# Side-chain substitutions in an antibody Fv directed at an ASCH domain protein

The surface covered by the binder comprised the target's N-terminal strand, the neighbouring strands with a charged loop between them, and the C-terminal tail. The target was an ASCH domain-containing protein from Schleiferilactobacillus, and the binder was an antibody Fv. All structures and binding outcomes described here came from computational prediction, and none was measured.

Target sequence: MQEWQLHLYQDQFDLLKAGTKTVEIRLRNSDIDKVQPMDIIHFVPAPEDGKHEVAAVVTDINTFDTFEQGLRHFPPTAVGSPAGTSVADMVQAMYKIYTPEQEAMKGVVFFTVNRIMSN

Starting Fv: VH: QVQLVQSGGGVVQPRRSLRLSCAASGFTFSGHAMHWVRQAPGKGLEWVAVIYRSGDLKYYADSVKGRFTVSRDNSKNTLYLQMNSLRAEDTSVYYCARAIRYEGDMPVNRSAMDTWGQGTLVTVSS VL: QPVLTQPPSASGSPGQRVTISCSGSSSNIGRSYVNWYQQLPGTAPKLLIYSNNNRPSGVPDRFSGSKSGTSASLAISGLQSEDEAVYYCAALDSIRLLDTVFGGGTKLTVL

Predicted structure:
């Protein structure tokens, strides 16, 4: 079991904390490819507020060549989009963060996570 | 200078309660997860609890779960351990400790404790 | 019983190299980072090694850590009299998710 820290924009952090978002999307790279099922991700807000975090267990990992391919496999609310958001609109939202060139070179990964609650 | 100063220990009878305090200075307290670790006289270290930055996530060792409550007040830079239903086996020096804070998206180790308080003795005797 | 097993004692002469073992399982050392703490007599523990092999600022490079499979090792080279202390290994245990487990400690004597 490895531990990781990942930043989420505040709106995505809030959705993860509430439990509506259960899937986080990243570009693949040599570091992110080391994440395995049963690892723990500590999510913190971006910009960093120095106060809040949510810990979650990685329960599933899915890789795709494109955001579009991956976004077809999950409800919009699971990936942090409003219900009824089209795949095309979600792809455009991803391109506000990443470039199509990065997507083509690296591919994408979808982490399904389950929040860790106090015992 | 990074510092954790502890208070609140003493001698108590079994089944009574005690609250420990750990006052932080010299760093951004709200940015760090905090731990309690105890050490019975002549024995090794035993992890007790962790509380994450906002106080929302708390985790306890089985030996204290249901009896101890960890809490924090980020406005006062203070960590607390409320110890209820005390038993003789709870007799220990109690340490508060700060977890390392990490920047950026990276592998982390929240169980690495880079700063420790001086320790507070709690004696539970009849 | 501590979850991680360490020898209860170790010894060496000044200038020598000593190693302290820490044995665990696939649920802790096998999957998680290992940390080492030094506890000088009458004092609080001090972080010595974190994440298997990293030294915090101020820890001399004669202290080193390693991990293989379900075991970890702390090595101290150029042994000095001030190294006389109790050394603890620690790791997360995945059976309980966020629990930290400690070894029983190894008392190092400098002869």
């Amino acid at each position: 079991m490895q531990e990781w820290q990942l930043h989420l924009y505040q709106d995505q952090f809030d959705l993860l904390k509430a439990g509506t978002k259960t899937v986080e999307i990243r570009l693949r790279n040599s570091d992110i490819d080391k994440v395995q099922p049963m690892d723990i991700i500590h999510f913190v807000p971006a910009p960093e507020d120095g106060k809040h975090e949510v810990a979650a267990v990685v329960t599933d990992i899915n890789t795709f060549d494109t955001f579009e391919q991956g976004l077809r496999h999950f409800p919009p609310t699971a990936v942090g989009s409003p219900a009824g958001t089209s795949v095309a609109d979600m792809v455009q939202a991803m391109y506000k963060i990443y470039t199509p060139e990065q997507e083509a070179m690296k591919g994408v990964v979808f982490f399904t996570v389950n929040r860790i609650m106090s015992n | 200078q990074v510092q954790l100063v502890q208070s609140g220990g003493g001698v108590v009878q079994p089944r009574r309660s005690l609250r420990l305090s750990c006052a932080a200075s010299g760093f951004t307290f709200s940015g760090h997860a905090m731990h309690w670790v105890r050490q019975a006289p002549g024995k090794g270290l035993e992890w007790v609890a962790v509380i994450y930055r906002s106080g929302d996530l708390k985790y306890y060792a089985d030996s204290v779960k249901g009896r101890f409550t960890v809490s924090r007040d980020n406005s006062k830079n203070t960590l607390y351990l409320q110890m209820n239903s005390l038993r003789a086996e709870d007799t220990s020096v109690y340490y508060c400790a700060r977890a390392i804070r990490y920047e950026g998206d990276m592998p982390v180790n929240r169980s690495a404790m880079d700063t420790w308080g001086q320790g507070t003795l709690v004696t539970v005797s009849s | 019983q501590p979850v991680l097993t360490q020898p209860p004692s170790a010894s060496g002469s000044p200038g020598q190299r000593v190693t302290i073992s820490c044995s665990g399982s696939s649920s802790n050392i096998g999957r998680s980072y290992v940390n080492w703490y030094q506890q000088l007599p009458g004092t609080a523990p001090k972080l010595l090694i974190y994440s298997n092999n990293n030294r915090p600022s101020g820890v001399p490079d004669r202290f080193s850590g390693s991990k293989s499979g379900t075991s970890a090792s702390l090595a101290i080279s150029g042994l000095q009299s001030e190294d006389e202390a109790v050394y603890y290994c620690a790791a997360l245990d995945s059976i309980r998710l966020l629990d930290t487990v400690f070894g029983g400690g190894t008392k190092l004597t400098v002869l």

Residues were numbered sequentially along each chain, without an antibody numbering scheme. In the starting model, CDR-H3 ran alongside target residues E3 to H7. CDR-H2 spanned target K51 to E53 and the tail from I116 to N119, while the light chain covered target M1 and Q2 and reached I116. Each mutant was built on the current lead, initially this Fv, and compared with it.

## 1. Light-chain L98N

Against the current lead, light-chain L98N was predicted to make a far poorer binder. The leucine, in CDR-L3, had rested against target I116, whereas the mutant could not be placed on the target with confidence. Asparagine is similar in size but polar, so the loss of a hydrophobic contact was a plausible cause. The substitution was discarded.

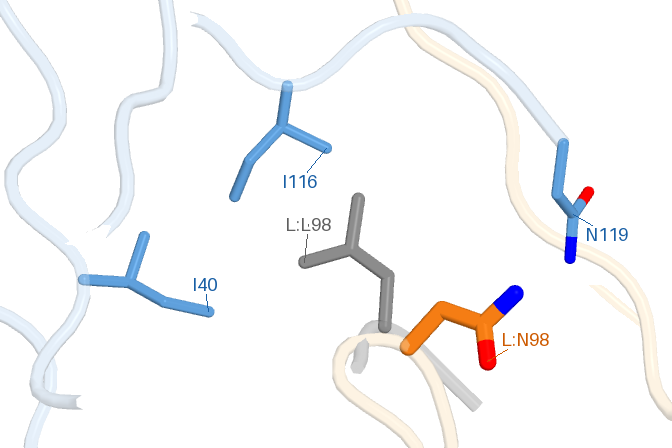
Light-chain L98N near target I40, I116 and N119, with the old side chain in gray, the new one in orange and target residues in blue. Each close-up shows one of several predicted models, with close polar atoms joined by dashes; the text goes by what most predictions agree on, which may be fewer bonds.

## 2. Heavy-chain R53Y+G104N

The heavy-chain pair R53Y+G104N underperformed the current lead by a wide margin in the prediction. In CDR-H2, R53 had formed salt bridges with target E48 and E53, lain against K51 and hydrogen-bonded to the H52 backbone. In CDR-H3, the G104 backbone had bonded to target Q5.

No reliable complex was obtained for the mutant. Tyrosine removed a positive charge from an acidic patch, and asparagine added a side chain where the backbone approached the target closely. Either could have been responsible, and neither was kept.

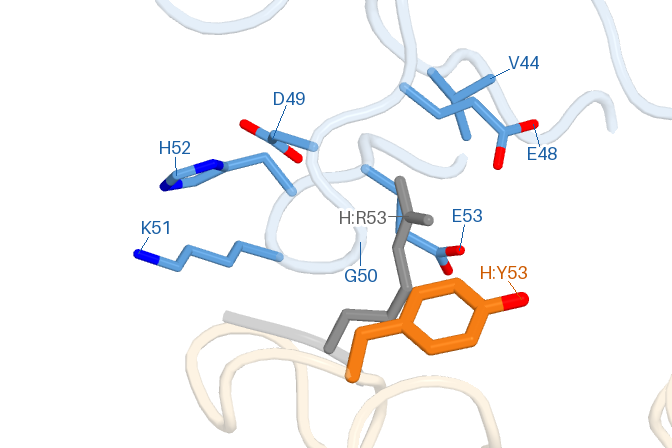
Heavy-chain R53Y beside target V44 and the segment from E48 to E53.

## 3. Heavy-chain D105W

Relative to the current lead, heavy-chain D105W appeared in the model to disfavor complex formation. This CDR-H3 aspartate had made a salt bridge with target R26, bonded to the backbone and side chain of H7, and touched L6. Tryptophan lay against target L6 and I32 but reproduced none of the polar interactions.

Heavy-chain M106 gained contact with target W4, but heavy-chain G31, R53 and R101 lost contacts with target G50, K51 and E48, respectively. Added hydrophobic surface apparently could not replace a well-paired carboxylate, and D105 was retained.

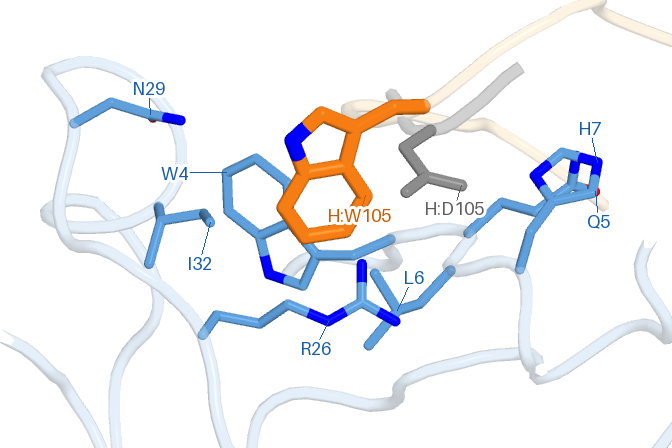
Heavy-chain D105W among target L6, H7, R26 and I32.

## 4. Light-chain L92F

With light-chain L92F, binding was expected to be poorer than for the current lead. Both leucine and phenylalanine at this CDR-L3 position contacted target M1 and E3, so the contacts did not explain the decline. The rigid ring may have fitted the space less comfortably, and leucine stayed.

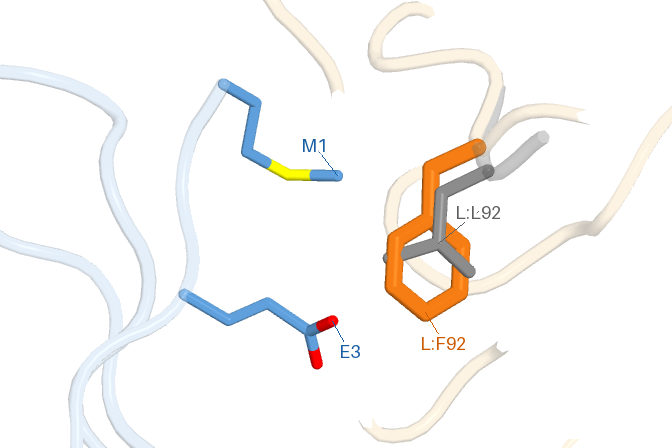
Light-chain L92F next to target M1 and E3.

## 5. Heavy-chain S54D

The heavy-chain S54D mutant and the current lead were predicted to bind about equally well. Like serine, aspartate at this CDR-H2 position made a backbone hydrogen bond with target K51 and touched H52. It also added a salt bridge with target K17, whose benefit may have been offset by the cost of stripping water from the charges. The lead was unchanged.

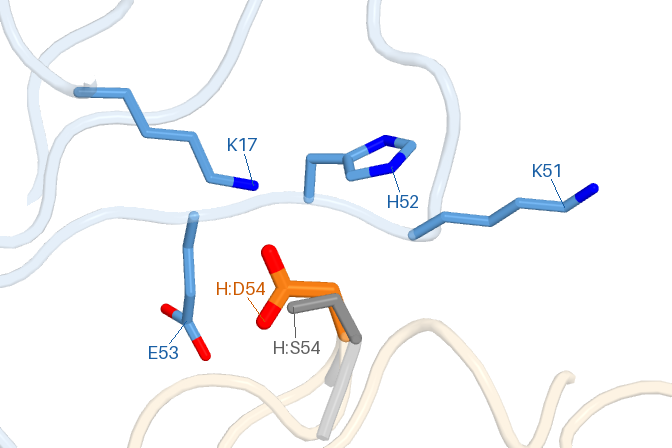
Heavy-chain S54D with target K17, K51, H52 and E53.

## 6. Heavy-chain Y59R+S111N

The heavy-chain Y59R+S111N mutant was expected to bind more weakly than the current lead. Y59, in CDR-H2, had lain against target S118 and N119. Arginine kept the N119 contact and bonded to the target M117 backbone, but no longer covered S118. Position 111, in CDR-H3, only grazed target E3 as either residue.

Light-chain S32 also lost its bond to the target M1 backbone. Removing the aromatic ring from the tail seemed the likelier cause, although this mutant could not separate the substitutions. Both were dropped.

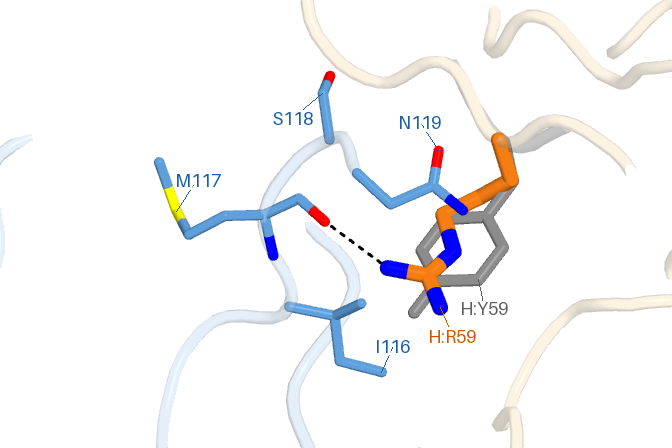
Heavy-chain Y59R against the target tail from I116 to N119.

## 7. Heavy-chain R110Y

Heavy-chain R110Y was predicted to yield a far better binder than the current lead. Tyrosine at this CDR-H3 position preserved arginine's backbone bond to target E3, its hydrogen bond to Q5 and its packing against E3 and H42, while giving up the salt bridge with E53.

Elsewhere, heavy-chain R53 gained a bond to target Q5 and light-chain L98 reached I40, although the salt bridges from heavy-chain D56 to target K17 and from heavy-chain R101 to target E48 disappeared. A rigid, neutral ring probably suited the surface beside target H42 better than a flexible cation. This mutant became the lead.

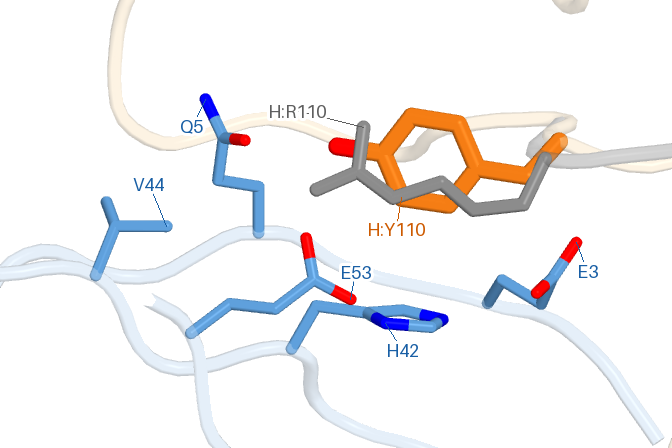
Heavy-chain R110Y among target E3, Q5, H42, V44 and E53.

## 8. Heavy-chain S111N

Heavy-chain S111N, now tested alone, matched the current lead in predicted binding. Serine and asparagine both lay at the fringe of the interface, scarcely reaching target E3. This neutrality pointed to Y59R as the liability in mutant 6, with the caveat that the lead had since changed. Serine was kept.

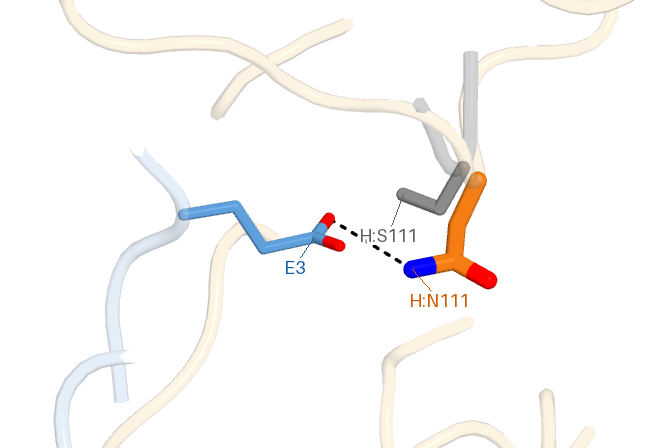
Heavy-chain S111N near target E3.

## 9. Heavy-chain G31Y+Y110N

Compared with the current lead, heavy-chain G31Y+Y110N was modelled as disfavoring association. In CDR-H1, tyrosine turned a marginal contact with target G50 into packing against E48 and G50, and heavy-chain R101 recovered its salt bridge with target E48.

N110 still contacted target E3 and formed hydrogen bonds with E3 and H42, but lost the Q5 bond and the packing against H42. The result was consistent with a preference for a ring at position 110, though G31Y could also have contributed. Neither was carried forward.

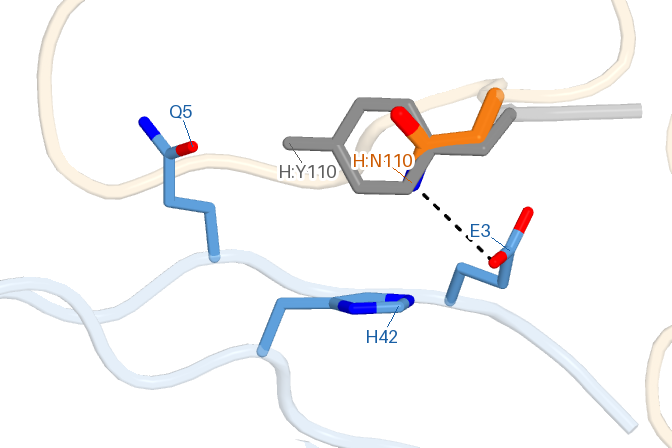
Heavy-chain Y110N with target E3, Q5 and H42.

## 10. Heavy-chain M106Q

With heavy-chain M106Q, binding was predicted to be better than for the current lead. Both residues at this CDR-H3 position made a backbone-to-backbone hydrogen bond with target Q5. Light-chain R31 gained contact with target M38, while heavy-chain Y110 lost its packing against target E3.

These shifts offered no clear explanation. Because the position bound through its backbone, a polar side chain may simply have been better suited to facing solvent. The substitution joined R110Y in the lead.

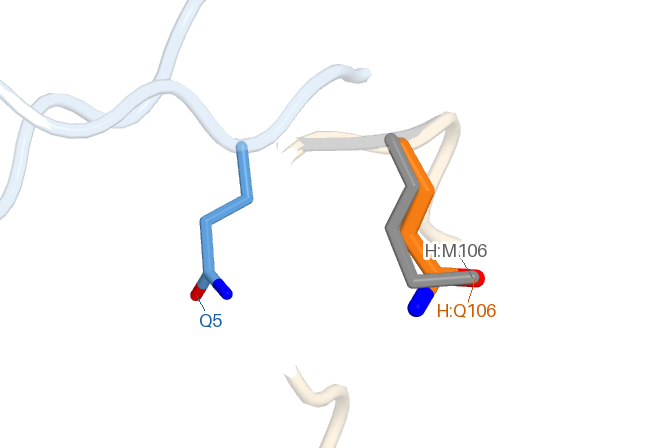
Heavy-chain M106Q beside target Q5.

## 11. Light-chain S32N

Light-chain S32N and the current lead were computed to bind about the same. The CDR-L1 serine had bonded to the target M1 backbone, whereas asparagine only brushed Q2. Heavy-chain Y110 regained its packing against target E3. The serine's hydrogen bond therefore seemed dispensable when another small polar residue took its place. The substitution was not adopted.

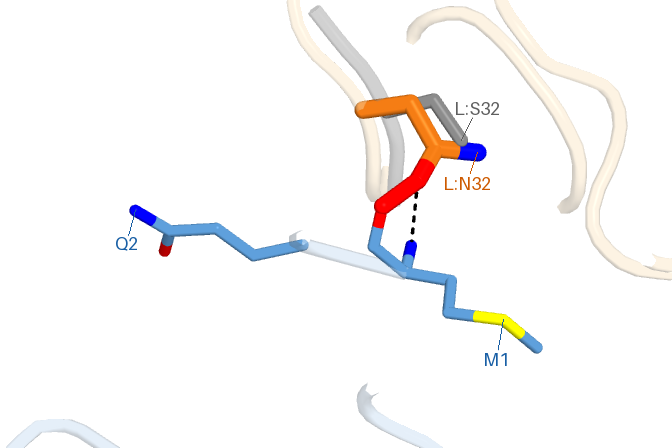
Light-chain S32N near target M1 and Q2.

## 12. Heavy-chain V108W

The heavy-chain V108W mutant was expected to show much weaker binding than the current lead. Tryptophan kept the CDR-H3 valine's backbone bond with target E3 and its contacts with E3, W4 and Q5. However, heavy-chain Y102 and Y110 both lost hydrogen bonds to target Q5, and heavy-chain Y59 parted from I116.

Restored contacts from heavy-chain R101 to target E48 and from heavy-chain Y110 to target E3 did not compensate. The bulky indole probably disturbed the seating of the loop along the strand, and valine was retained.

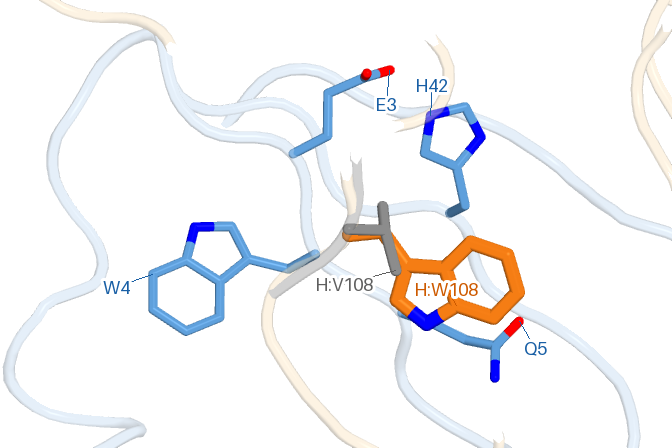
Heavy-chain V108W against target E3, W4, Q5 and H42.

## 13. Heavy-chain S54Y

Against the current lead, heavy-chain S54Y was predicted to leave binding essentially unchanged. Tyrosine exchanged serine's backbone bond with target K51 for packing along G50 to E53. Heavy-chain R53 gained a backbone bond to target E53 but lost its E48 salt bridge, heavy-chain Y52 lost contact with target E53, and heavy-chain Y110 regained target E3. Gains and losses apparently balanced at this tolerant position, and the lead stood.

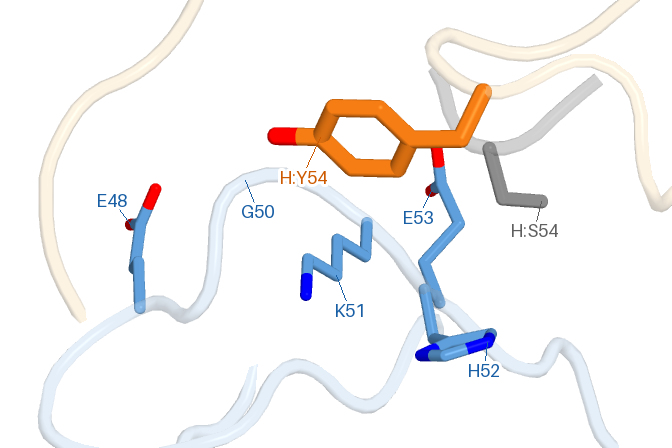
Heavy-chain S54Y along target E48 and G50 to E53.

## 14. Heavy-chain S54G+P107R

The heavy-chain pair S54G+P107R outperformed the current lead in the prediction. Glycine preserved the backbone bond with target K51. In CDR-H3, proline had touched only target W4, whereas arginine both kept that contact and lay against Q2, forming a hydrogen bond with it.

Light-chain R31 gained a backbone bond to target Q2 but left M38. Heavy-chain V108 lost contact with target Q5, and heavy-chain R53 lost its salt bridge with target E48. Arginine's longer reach was an attractive explanation, given the neutral results at position 54, but neither substitution was tested alone. Both entered the lead.

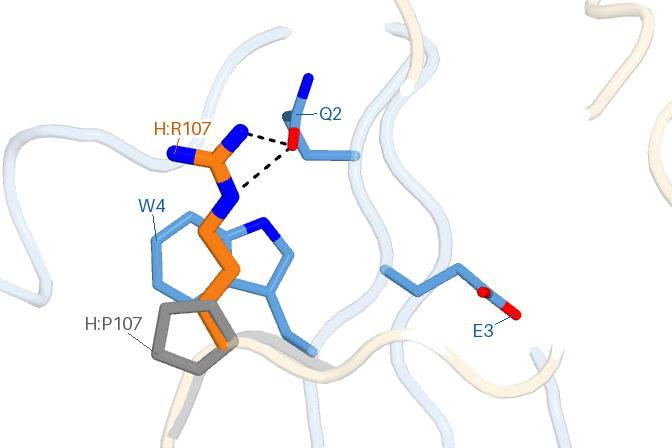
Heavy-chain P107R beside target Q2, E3 and W4.

## 15. Light-chain S32F

Light-chain S32F was modelled as strongly disfavoring the complex relative to the current lead. Phenylalanine replaced the bond to the target M1 backbone with packing against Q2 and I40. Neighbouring light-chain R31 lost its backbone bonds to target M1 and Q2, and heavy-chain L57 left target M117.

New contacts from light-chain R31, light-chain Y33 and heavy-chain R53, to target M38, Q2 and E48 respectively, did not make up for this. Since asparagine had been tolerated without the serine's bond, the likelier fault was that the ring displaced CDR-L1 from the target's N-terminus. Serine stayed.

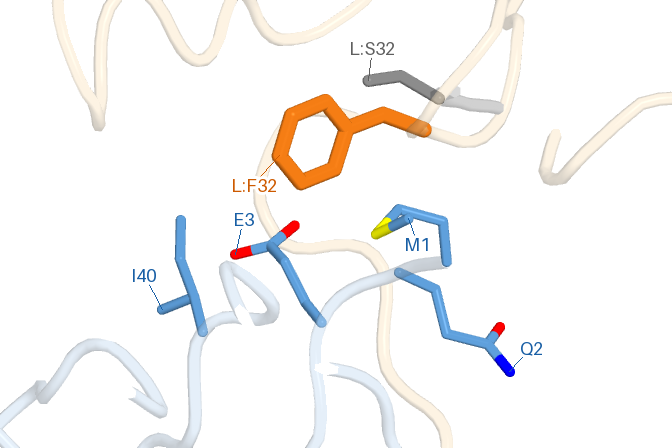
Light-chain S32F among target M1, Q2, E3 and I40.

## 16. Heavy-chain K58D

With heavy-chain K58D, predicted binding was comparable to that of the current lead. Aspartate at this CDR-H2 position kept the backbone bond to target S118 and added a side-chain bond to it, but lost the backbone bond with N119. Heavy-chain Y59 lost contact with target I116 and S118, and light-chain L98 with target I40. Lysine had bound through its backbone, which may explain why charge reversal was tolerated. The substitution was not kept.

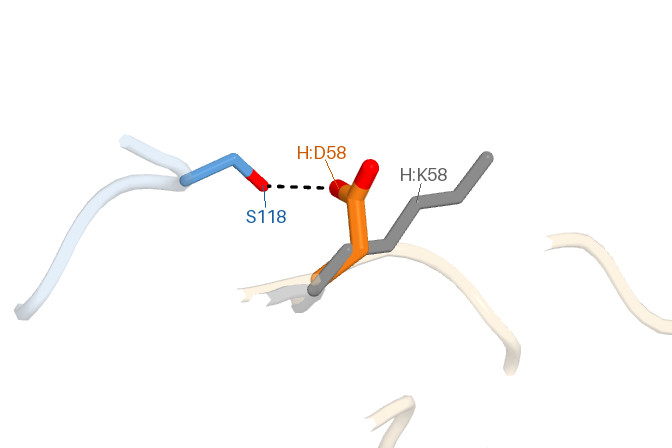
Heavy-chain K58D next to target S118.

## The final design and the preferences of the target

The best design was mutant 14, carrying heavy-chain S54G+M106Q+P107R+R110Y and the original light chain. Its interface was modelled with confidence, and it was predicted to bind far better than the starting Fv.

Final Fv: VH: QVQLVQSGGGVVQPRRSLRLSCAASGFTFSGHAMHWVRQAPGKGLEWVAVIYRGGDLKYYADSVKGRFTVSRDNSKNTLYLQMNSLRAEDTSVYYCARAIRYEGDQRVNYSAMDTWGQGTLVTVSS VL: QPVLTQPPSASGSPGQRVTISCSGSSSNIGRSYVNWYQQLPGTAPKLLIYSNNNRPSGVPDRFSGSKSGTSASLAISGLQSEDEAVYYCAALDSIRLLDTVFGGGTKLTVL

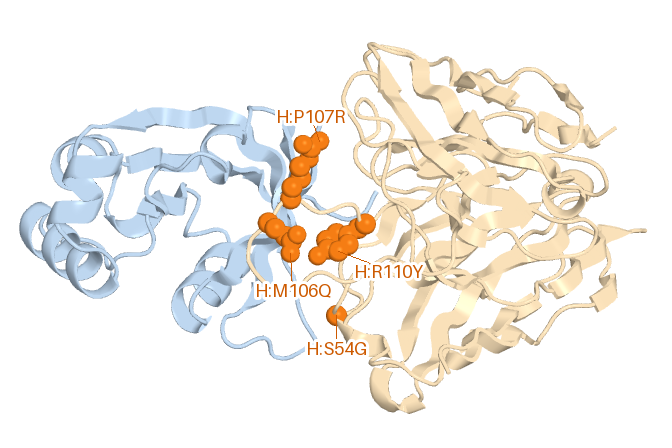
The final complex, with the target in pale blue, the binder in pale orange and side chains that differ from the start as orange spheres.

The predictions favored a CDR-H3 held closely along the target's N-terminal strand by backbone hydrogen bonds to E3 and Q5. Within this heavy-chain loop, they favored tyrosine at 110 against target H42, aspartate at 105 facing target H7 and R26, compact valine at 108 and polar glutamine at 106. Arginine at 107, reaching target Q2 and W4, was favored in combination with glycine at 54.

Around this core, the predictions favored leucine at light-chain 92 and 98 and a small polar residue at light-chain 32. Evidence from paired substitutions also supported keeping heavy-chain R53 by the acidic patch, G104 beside target Q5 and Y59 on the tail. Heavy-chain positions 54, 58 and 111 tolerated the single substitutions tried.

The changes to avoid, by these predictions, were bulky aromatics at heavy-chain 105 and 108 or light-chain 32 and 92, and a polar amide at light-chain 98. Extra salt bridges or packing did not reliably improve predicted binding, particularly when they came at the expense of hydrogen bonds along the target's N-terminal strand.